Client: My starting design is an antibody Fv with these chains: VH: EVQLLESGGGLVQPGGSLRLSCAASGFTSDILLMGWVRQAPGKGLEWVSSIWRDSGITYYADSVKGRFTISRDNSKNTLYLQMNSLRAEDTAVYYCAKISVYGGKRAFDYWGQGTLVTVSS VL: DIQMTQSPSSLSASVGDRVTITCRASQYISSYLNWYQQKPGKAPKLLIYSASSLQSGVPSRFSGSGSGTDFTLTISSLQPEDFATYYCQQGYTNYFTFGQGTKVEIK

The target is a DUF2087 domain-containing protein from Alphaproteobacteria: MLGMQDKTIDNALLALRKQIIRAGGKGLNHVEVLLRQRGVDMPRVMPPKRQDAAKRGHMRLLVLEALIDGPKPLTGIAEYVSARRPEIDYSVAYTRCGQCLAKLRNAGRVRREGRMWRNRR

A model of the two together, with the target as the first chain:
Amino acid sequence: MLGMQDKTIDNALLALRKQIIRAGGKGLNHVEVLLRQRGVDMPRVMPPKRQDAAKRGHMRLLVLEALIDGPKPLTGIAEYVSARRPEIDYSVAYTRCGQCLAKLRNAGRVRREGRMWRNRR
Amino acid sequence: EVQLLESGGGLVQPGGSLRLSCAASGFTSDILLMGWVRQAPGKGLEWVSSIWRDSGITYYADSVKGRFTISRDNSKNTLYLQMNSLRAEDTAVYYCAKISVYGGKRAFDYWGQGTLVTVSS
Amino acid sequence: DIQMTQSPSSLSASVGDRVTITCRASQYISSYLNWYQQKPGKAPKLLIYSASSLQSGVPSRFSGSGSGTDFTLTISSLQPEDFATYYCQQGYTNYFTFGQGTKVEIK
Repeated sequence: MLGMQDKTIDNALLALRKQIIRAGGKGLNHVEVLLRQRGVDMPRVMPPKRQDAAKRGHMRLLVLEALIDGPKPLTGIAEYVSARRPEIDYSVAYTRCGQCLAKLRNAGRVRREGRMWRNRR
Repeated sequence: EVQLLESGGGLVQPGGSLRLSCAASGFTSDILLMGWVRQAPGKGLEWVSSIWRDSGITYYADSVKGRFTISRDNSKNTLYLQMNSLRAEDTAVYYCAKISVYGGKRAFDYWGQGTLVTVSS
Repeated sequence: DIQMTQSPSSLSASVGDRVTITCRASQYISSYLNWYQQKPGKAPKLLIYSASSLQSGVPSRFSGSGSGTDFTLTISSLQPEDFATYYCQQGYTNYFTFGQGTKVEIK
């Protein structure tokens, strides 16, 4: 029943605080109140350089998913992403897909033939 | 002069088929998303189907799924609706429309004048 | 599917009146709500997009408000050309749905 130590609890709260600060989530004030009540020092947390770094992997998966049924131009990949994520404006999807495809090409995961992008596999 | 012009409506018996066409002209940029909206006599608007320009993604209302096929010819700027297994409840004015995908709105910002389809025994 | 319910189904009003039409979504749609005007024998015309943004060429007496599930179209001073049927439409999903319409008639 007493399997969790106070140090483990404090470290979990500090880790959650760090996640909220970096990702911009809710509940930071509550976590900080708990840490103060427990007498835990709260170090400065530097924000990540990229605000949506956790979402970058999701964009890569959507771009690769768009190419499963065959090659597409950038416009068609952006349409797929905009269709899967209706909240993303098409212009934003187009820019993000272009950036993602460049990175995937440099990593050898896709290739470009004229206007068409295709999965290397 | 932006214009959408439907054609192909007419009288057809239940179980019959019709193919609607919609010619788009005067647009200065590519139309990314197009669709069909119908209105039965004295009734409201009902979305029928939509198609993306380059991805090949299509959507259908449940009321027409499996019976209607949307397609487009981008070289002719023409939208099509193949209507099979027609029923009396498919009687309506069928509008061709452009669907805006900018600003996250998914709004029908340009409409044709409509073409009447009457399904009657 | 997301059902869109307009209220009232019809109303009678005089020129110069303030007219308010409401639209409720059966589930959360953020601000992805559009309003259309349709006159008899004519195609619908987009008035308001994204709940509150006025389409180009639409008179400023038209305004929209709301977010989430409850939305309102307001005509601040009704003009003779505003007698028409008005529809809301959700653009939150790729399976678009319209409200049943609200007919605005001259009193």

How does the design sit?

Consultant: All structures and outcomes here are computed, not measured. Numbering runs sequentially along each chain, and residues not marked heavy or light are the target's. Heavy CDR2 lies along the helix bearing Thr75, Glu79 and Ala83. Heavy CDR1 and CDR3 meet Tyr90, while the light chain reaches Ala83 and Glu87.

Client: Heavy Tyr102 rests on Tyr90, and light Thr93 has no steady contact. Good or bad for binding: glycine in place of each?

Consultant: Good, by prediction, so this mutant becomes the current lead. Both glycines only graze the target, but the pose shifts: heavy Trp52 reaches Tyr90, heavy Ile57 meets Ala83, and the heavy Gly103 backbone hydrogen-bonds to Ser91. Less bulk may allow closer seating, though neither mutation can take sole credit.

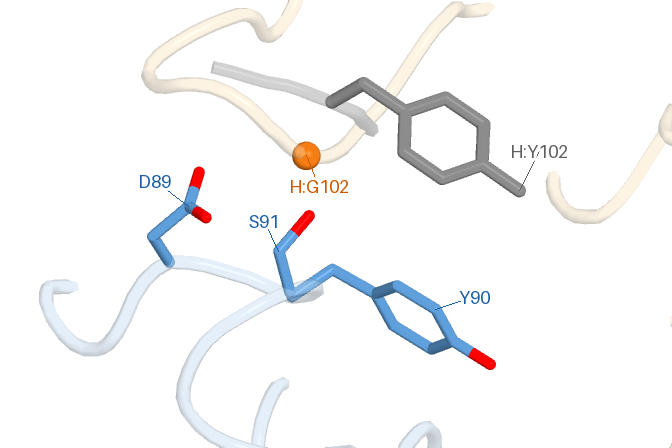
Glycine in place of heavy Tyr102 near Asp89, Tyr90 and Ser91, with old in gray, new in orange and target in blue. Only one of the repeated predictions is pictured each time, with dashes for its possible hydrogen bonds; some don't hold up in repeat predictions, and the text doesn't count them.

Client: Heavy Arg53 brushes Thr75 and Glu79, and heavy Ser55 hydrogen-bonds to Glu79. Before I order alanine in place of Arg53 with tyrosine in place of Ser55, does that hurt binding?

Consultant: Yes, predicted binding suffers badly, and no reliable pose emerges. Tyrosine may be too large for the serine's spot.

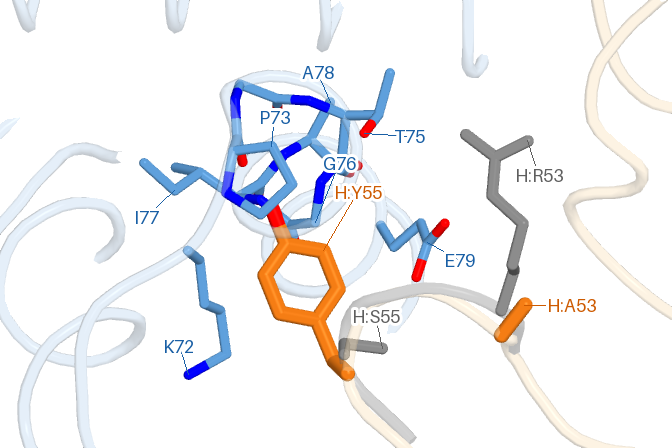
Heavy alanine 53 and tyrosine 55 overlaid on the earlier pose, near Thr75, Gly76 and Glu79.

Client: Heavy Tyr59 grazes Ala83. Can I order phenylalanine in its place without losing binding?

Consultant: Yes, binding is predicted to improve, making this the current lead. The ring settles on Ala83, and heavy Trp52 adds Ser82. Shedding the hydroxyl probably suits alanine's nonpolar methyl group.

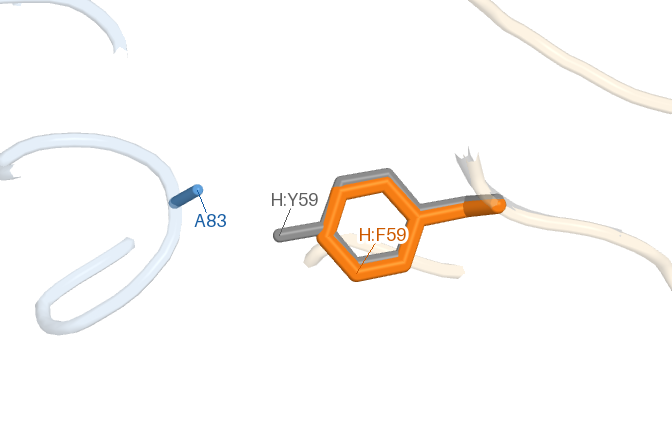
Phenylalanine in place of heavy Tyr59, beside Ala83.

Client: Heavy Ser55 holds Glu79, and heavy Ile57 lies against Tyr80 and Ala83. Would histidine in place of Ser55 with lysine in place of Ile57 mature affinity?

Consultant: No, predicted affinity erodes sharply. Histidine keeps the backbone bond to Glu79 but loses the side-chain one. Lysine gives up the hydrophobic contacts and sits near Arg84, which probably repels it.

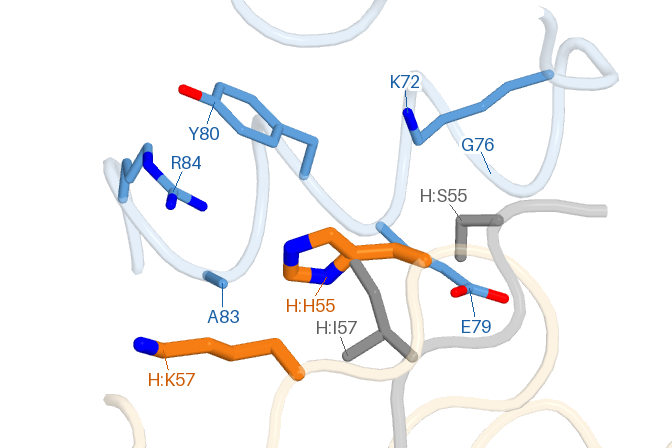
Heavy histidine 55 and lysine 57 near Glu79, Tyr80 and Arg84.

Client: The heavy Gly103 backbone bonds to Asp89 and Ser91. Where does tryptophan in its place land relative to the current lead?

Consultant: Far below it in the predictions. The pose moves, the Ser91 bond goes, and light-chain contacts with Pro48 and Pro86 disappear. This turn seems to have little room for bulk.

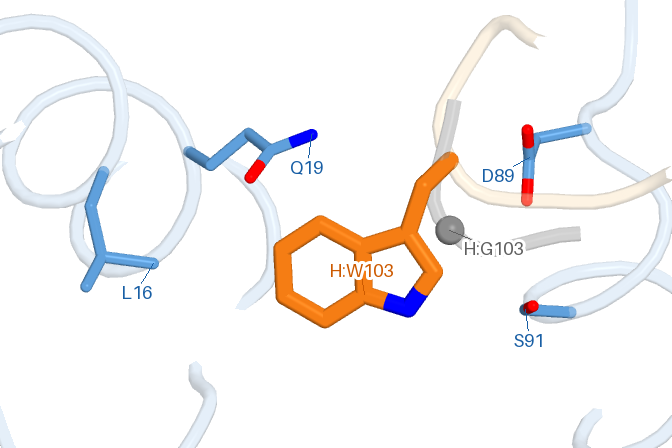
Tryptophan in place of heavy Gly103, near Asp89 and Ser91.

Client: With just leucine in place of heavy Ser55, that Glu79 partner, does the binder become less sticky?

Consultant: Yes, much less by prediction, with no dependable pose. Leucine is larger and has no hydroxyl, so this site likely needs a small hydrogen-bond donor.

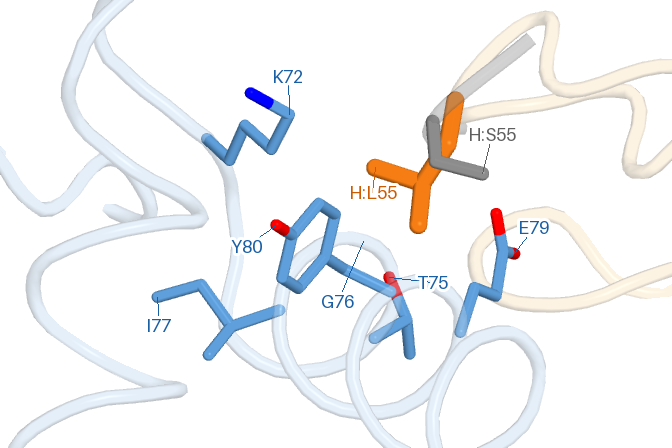
Leucine in place of heavy Ser55, overlaid on the earlier pose near Gly76, Glu79 and Tyr80.

Client: Heavy Gly102 skims Asp89 through Ser91, and light Gly93 skims Pro86. Good or bad: tyrosine in place of Gly102 with asparagine in place of Gly93?

Consultant: Very bad, as modelled. Tyrosine regains Tyr90 and asparagine still only skims Pro86, but heavy Gly103 loses its Ser91 bond. The ring may keep that backbone from approaching.

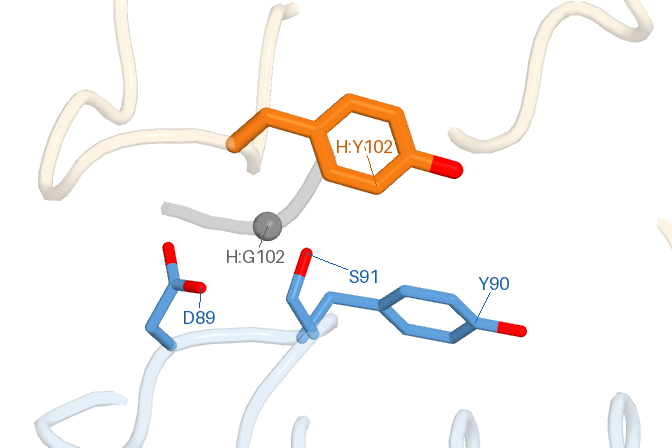
Tyrosine in place of heavy Gly102, near Asp89, Tyr90 and Ser91.

Client: Heavy Asp54 touches Pro73 and bonds to Thr75 and, through its backbone, to the like-charged Glu79. Before I order asparagine in its place, does that hurt?

Consultant: No, it is predicted to be essentially neutral, and the current lead stays. Asparagine keeps those bonds and adds a side-chain bond to Glu79, but leaves Pro73. Relief from repulsion may be offset by that loss.

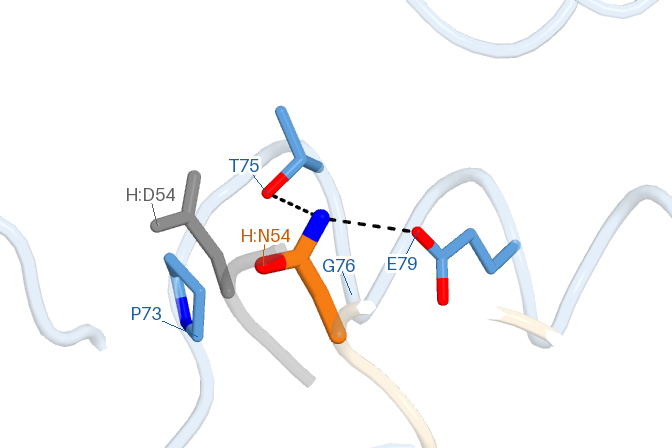
Asparagine in place of heavy Asp54, near Pro73, Thr75 and Glu79.

Client: Heavy Leu32 leans on Tyr90, and light Gly93 brushes Pro86. Can I safely order phenylalanine in place of Leu32 with isoleucine in place of Gly93?

Consultant: No, predicted binding drops steeply. Phenylalanine trades Tyr90 for Thr75, and isoleucine gains no real hold. Losing Tyr90 may matter, but either mutation could be responsible.

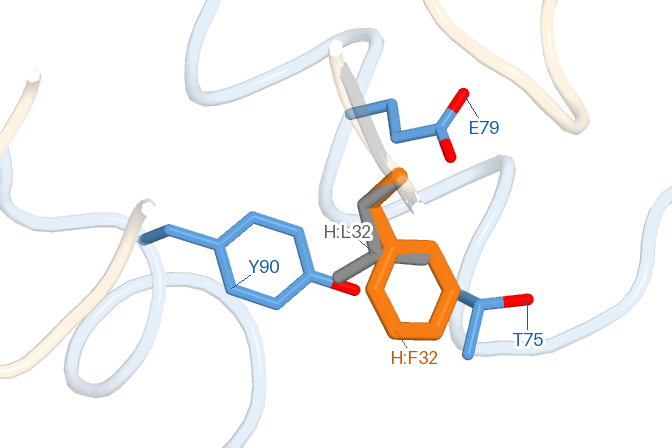
Phenylalanine in place of heavy Leu32, near Thr75, Glu79 and Tyr90.

Client: Heavy Phe59 covers Ala83, and heavy Arg106 now only grazes Pro86. Would tryptophan in place of Phe59 with lysine in place of Arg106 mature affinity?

Consultant: No, computed affinity falls a long way. The pose shifts, tryptophan leaves Ala83 and merely brushes Pro86, and lysine finds no steady partner. The larger ring may not fit.

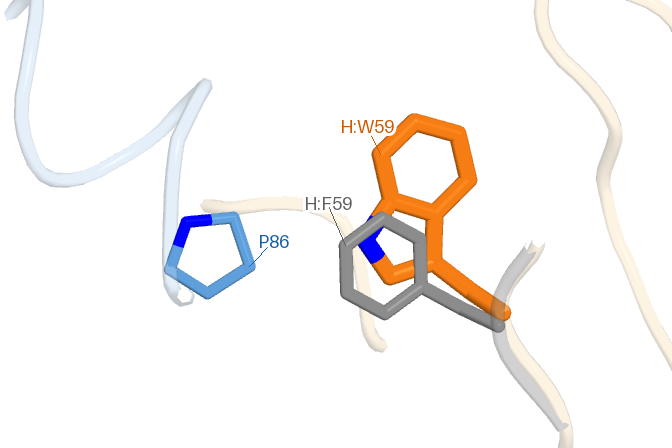
Tryptophan in place of heavy Phe59, near Pro86.

Client: Heavy Ser55 bonds to Glu79, and light Gly93 skims Pro86. Where does asparagine in place of Ser55 with isoleucine in place of Gly93 land?

Consultant: Far below the current lead by prediction, without a trustworthy pose. Even a polar replacement may be too big at heavy 55, though isoleucine could share the blame.

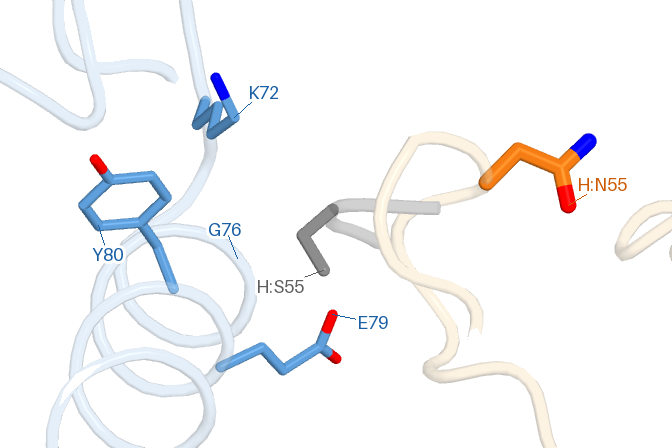
Asparagine in place of heavy Ser55, overlaid on the earlier pose near Gly76 and Glu79.

Client: Heavy Gly56 grazes Glu79, and heavy Ile57 contacts Tyr80 and Ala83. With arginine in place of Gly56 and aspartate in place of Ile57, is the binder less sticky?

Consultant: Yes, far less in the model. Arginine forms a salt bridge with Asp69, and aspartate with Arg84. However, heavy 57 leaves Tyr80, heavy Asp54 loses Thr75, and heavy Ser55 loses its backbone bond to Glu79. The charge pairs apparently cannot repay the disturbed loop.

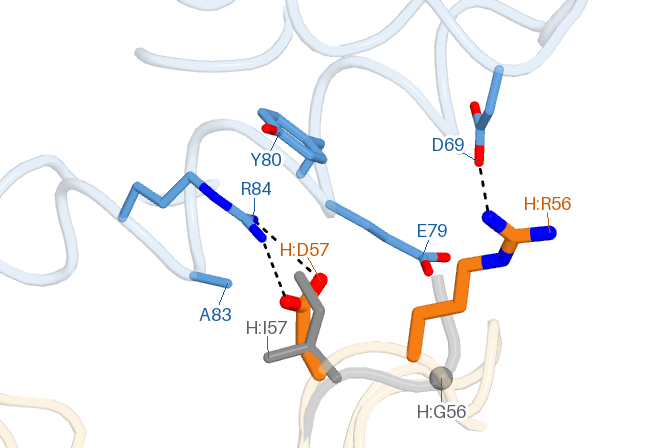
Heavy arginine 56 and aspartate 57 near Asp69, Tyr80 and Arg84.

Client: Heavy Trp52 spans Glu79, Ser82 and Tyr90. Good or bad: phenylalanine in its place?

Consultant: Very bad for predicted binding. Phenylalanine keeps only Glu79, and heavy Gly103 loses Ser91. The smaller ring probably cannot bridge the two helices.

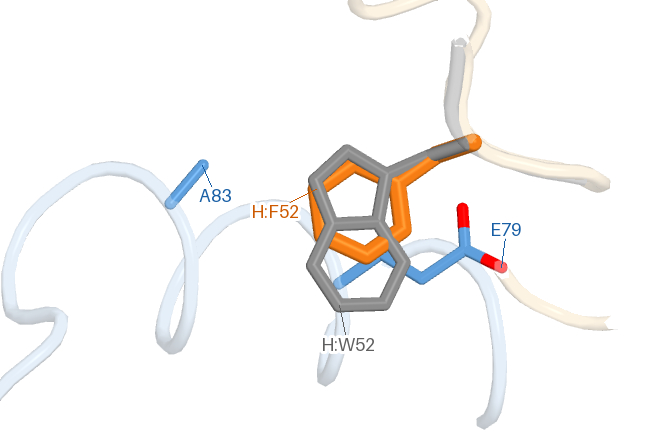
Phenylalanine in place of heavy Trp52, near Glu79 and Ala83.

Client: Heavy Arg53 brushes Glu79, and heavy Gly103 bonds to Asp89 and Ser91. Before I order tyrosine in place of Arg53 with asparagine in place of Gly103, does that hurt?

Consultant: Yes, predicted binding suffers. Tyrosine still just brushes Glu79, while asparagine keeps the backbone bonds and adds a side-chain bond to Ser91. These contacts don't explain the drop.

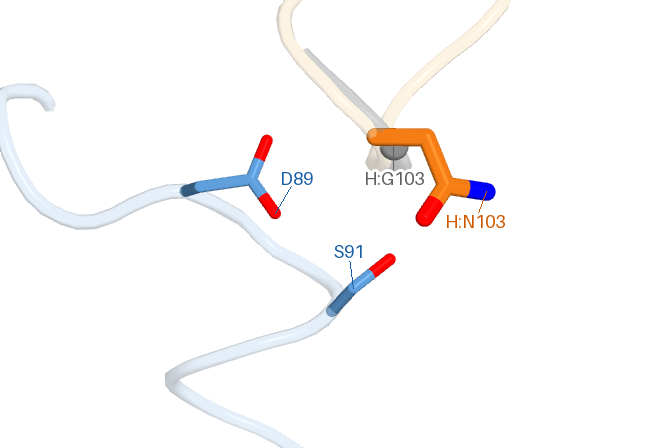
Asparagine in place of heavy Gly103, near Asp89 and Ser91.

Client: Heavy Asp30 has no steady contact, and heavy Leu32 rests on Tyr90. Can I safely order asparagine in place of Asp30 with arginine in place of Leu32?

Consultant: Yes, predicted binding improves, and this mutant becomes the current lead. Arginine keeps Tyr90, adds Thr75 and forms a salt bridge with Glu79, while asparagine makes no lasting contact. Arginine's long stem and charged tip plausibly suit these neighbors, though the mutations aren't separated.

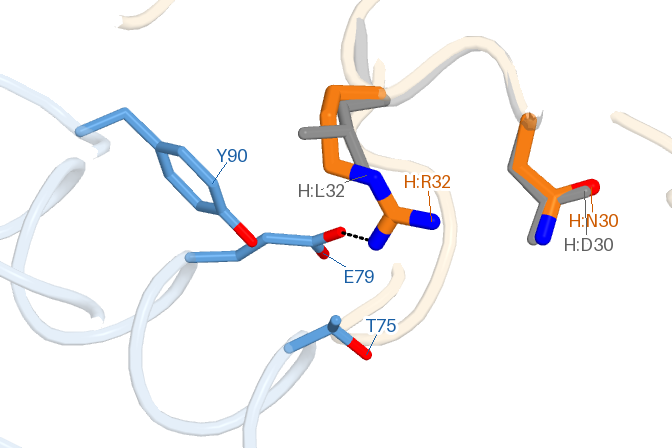
Heavy arginine 32 and asparagine 30, with Thr75, Glu79 and Tyr90.

Client: Which design is best overall?

Consultant: That one, predicted to bind far better than the start, with a confidently modelled interface. It carries heavy Asn30, Arg32, Phe59 and Gly102, plus light Gly93: VH: EVQLLESGGGLVQPGGSLRLSCAASGFTSNIRLMGWVRQAPGKGLEWVSSIWRDSGITFYADSVKGRFTISRDNSKNTLYLQMNSLRAEDTAVYYCAKISVGGGKRAFDYWGQGTLVTVSS VL: DIQMTQSPSSLSASVGDRVTITCRASQYISSYLNWYQQKPGKAPKLLIYSASSLQSGVPSRFSGSGSGTDFTLTISSLQPEDFATYYCQQGYGNYFTFGQGTKVEIK

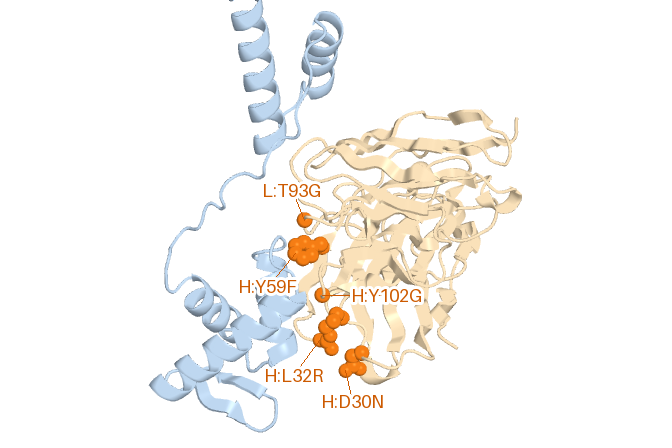
The final complex, target pale blue and binder pale orange, with changed side chains as orange spheres.

Client: What does this target want from a binder?

Consultant: The predictions favor surrounding Glu79 with a small hydroxyl at heavy 55, aspartate or asparagine at heavy 54, and arginine at heavy 32. They favor tryptophan at heavy 52 reaching Tyr90, with nonpolar heavy Ile57 and Phe59 over Ala83. Glycines at heavy 102 and 103 seem to let the backbone meet Asp89 and Ser91. The light chain adds Tyr28 on Pro47 and Pro48, and Arg24 paired with Glu32, though neither is mutated here.

They disfavor enlarging heavy 55 or 103, shrinking heavy 52, and trading the hydrophobic contacts of heavy 57 for charge. Larger residues at light 93 and tryptophan at heavy 59 also look unfavorable, but appear only alongside other mutations.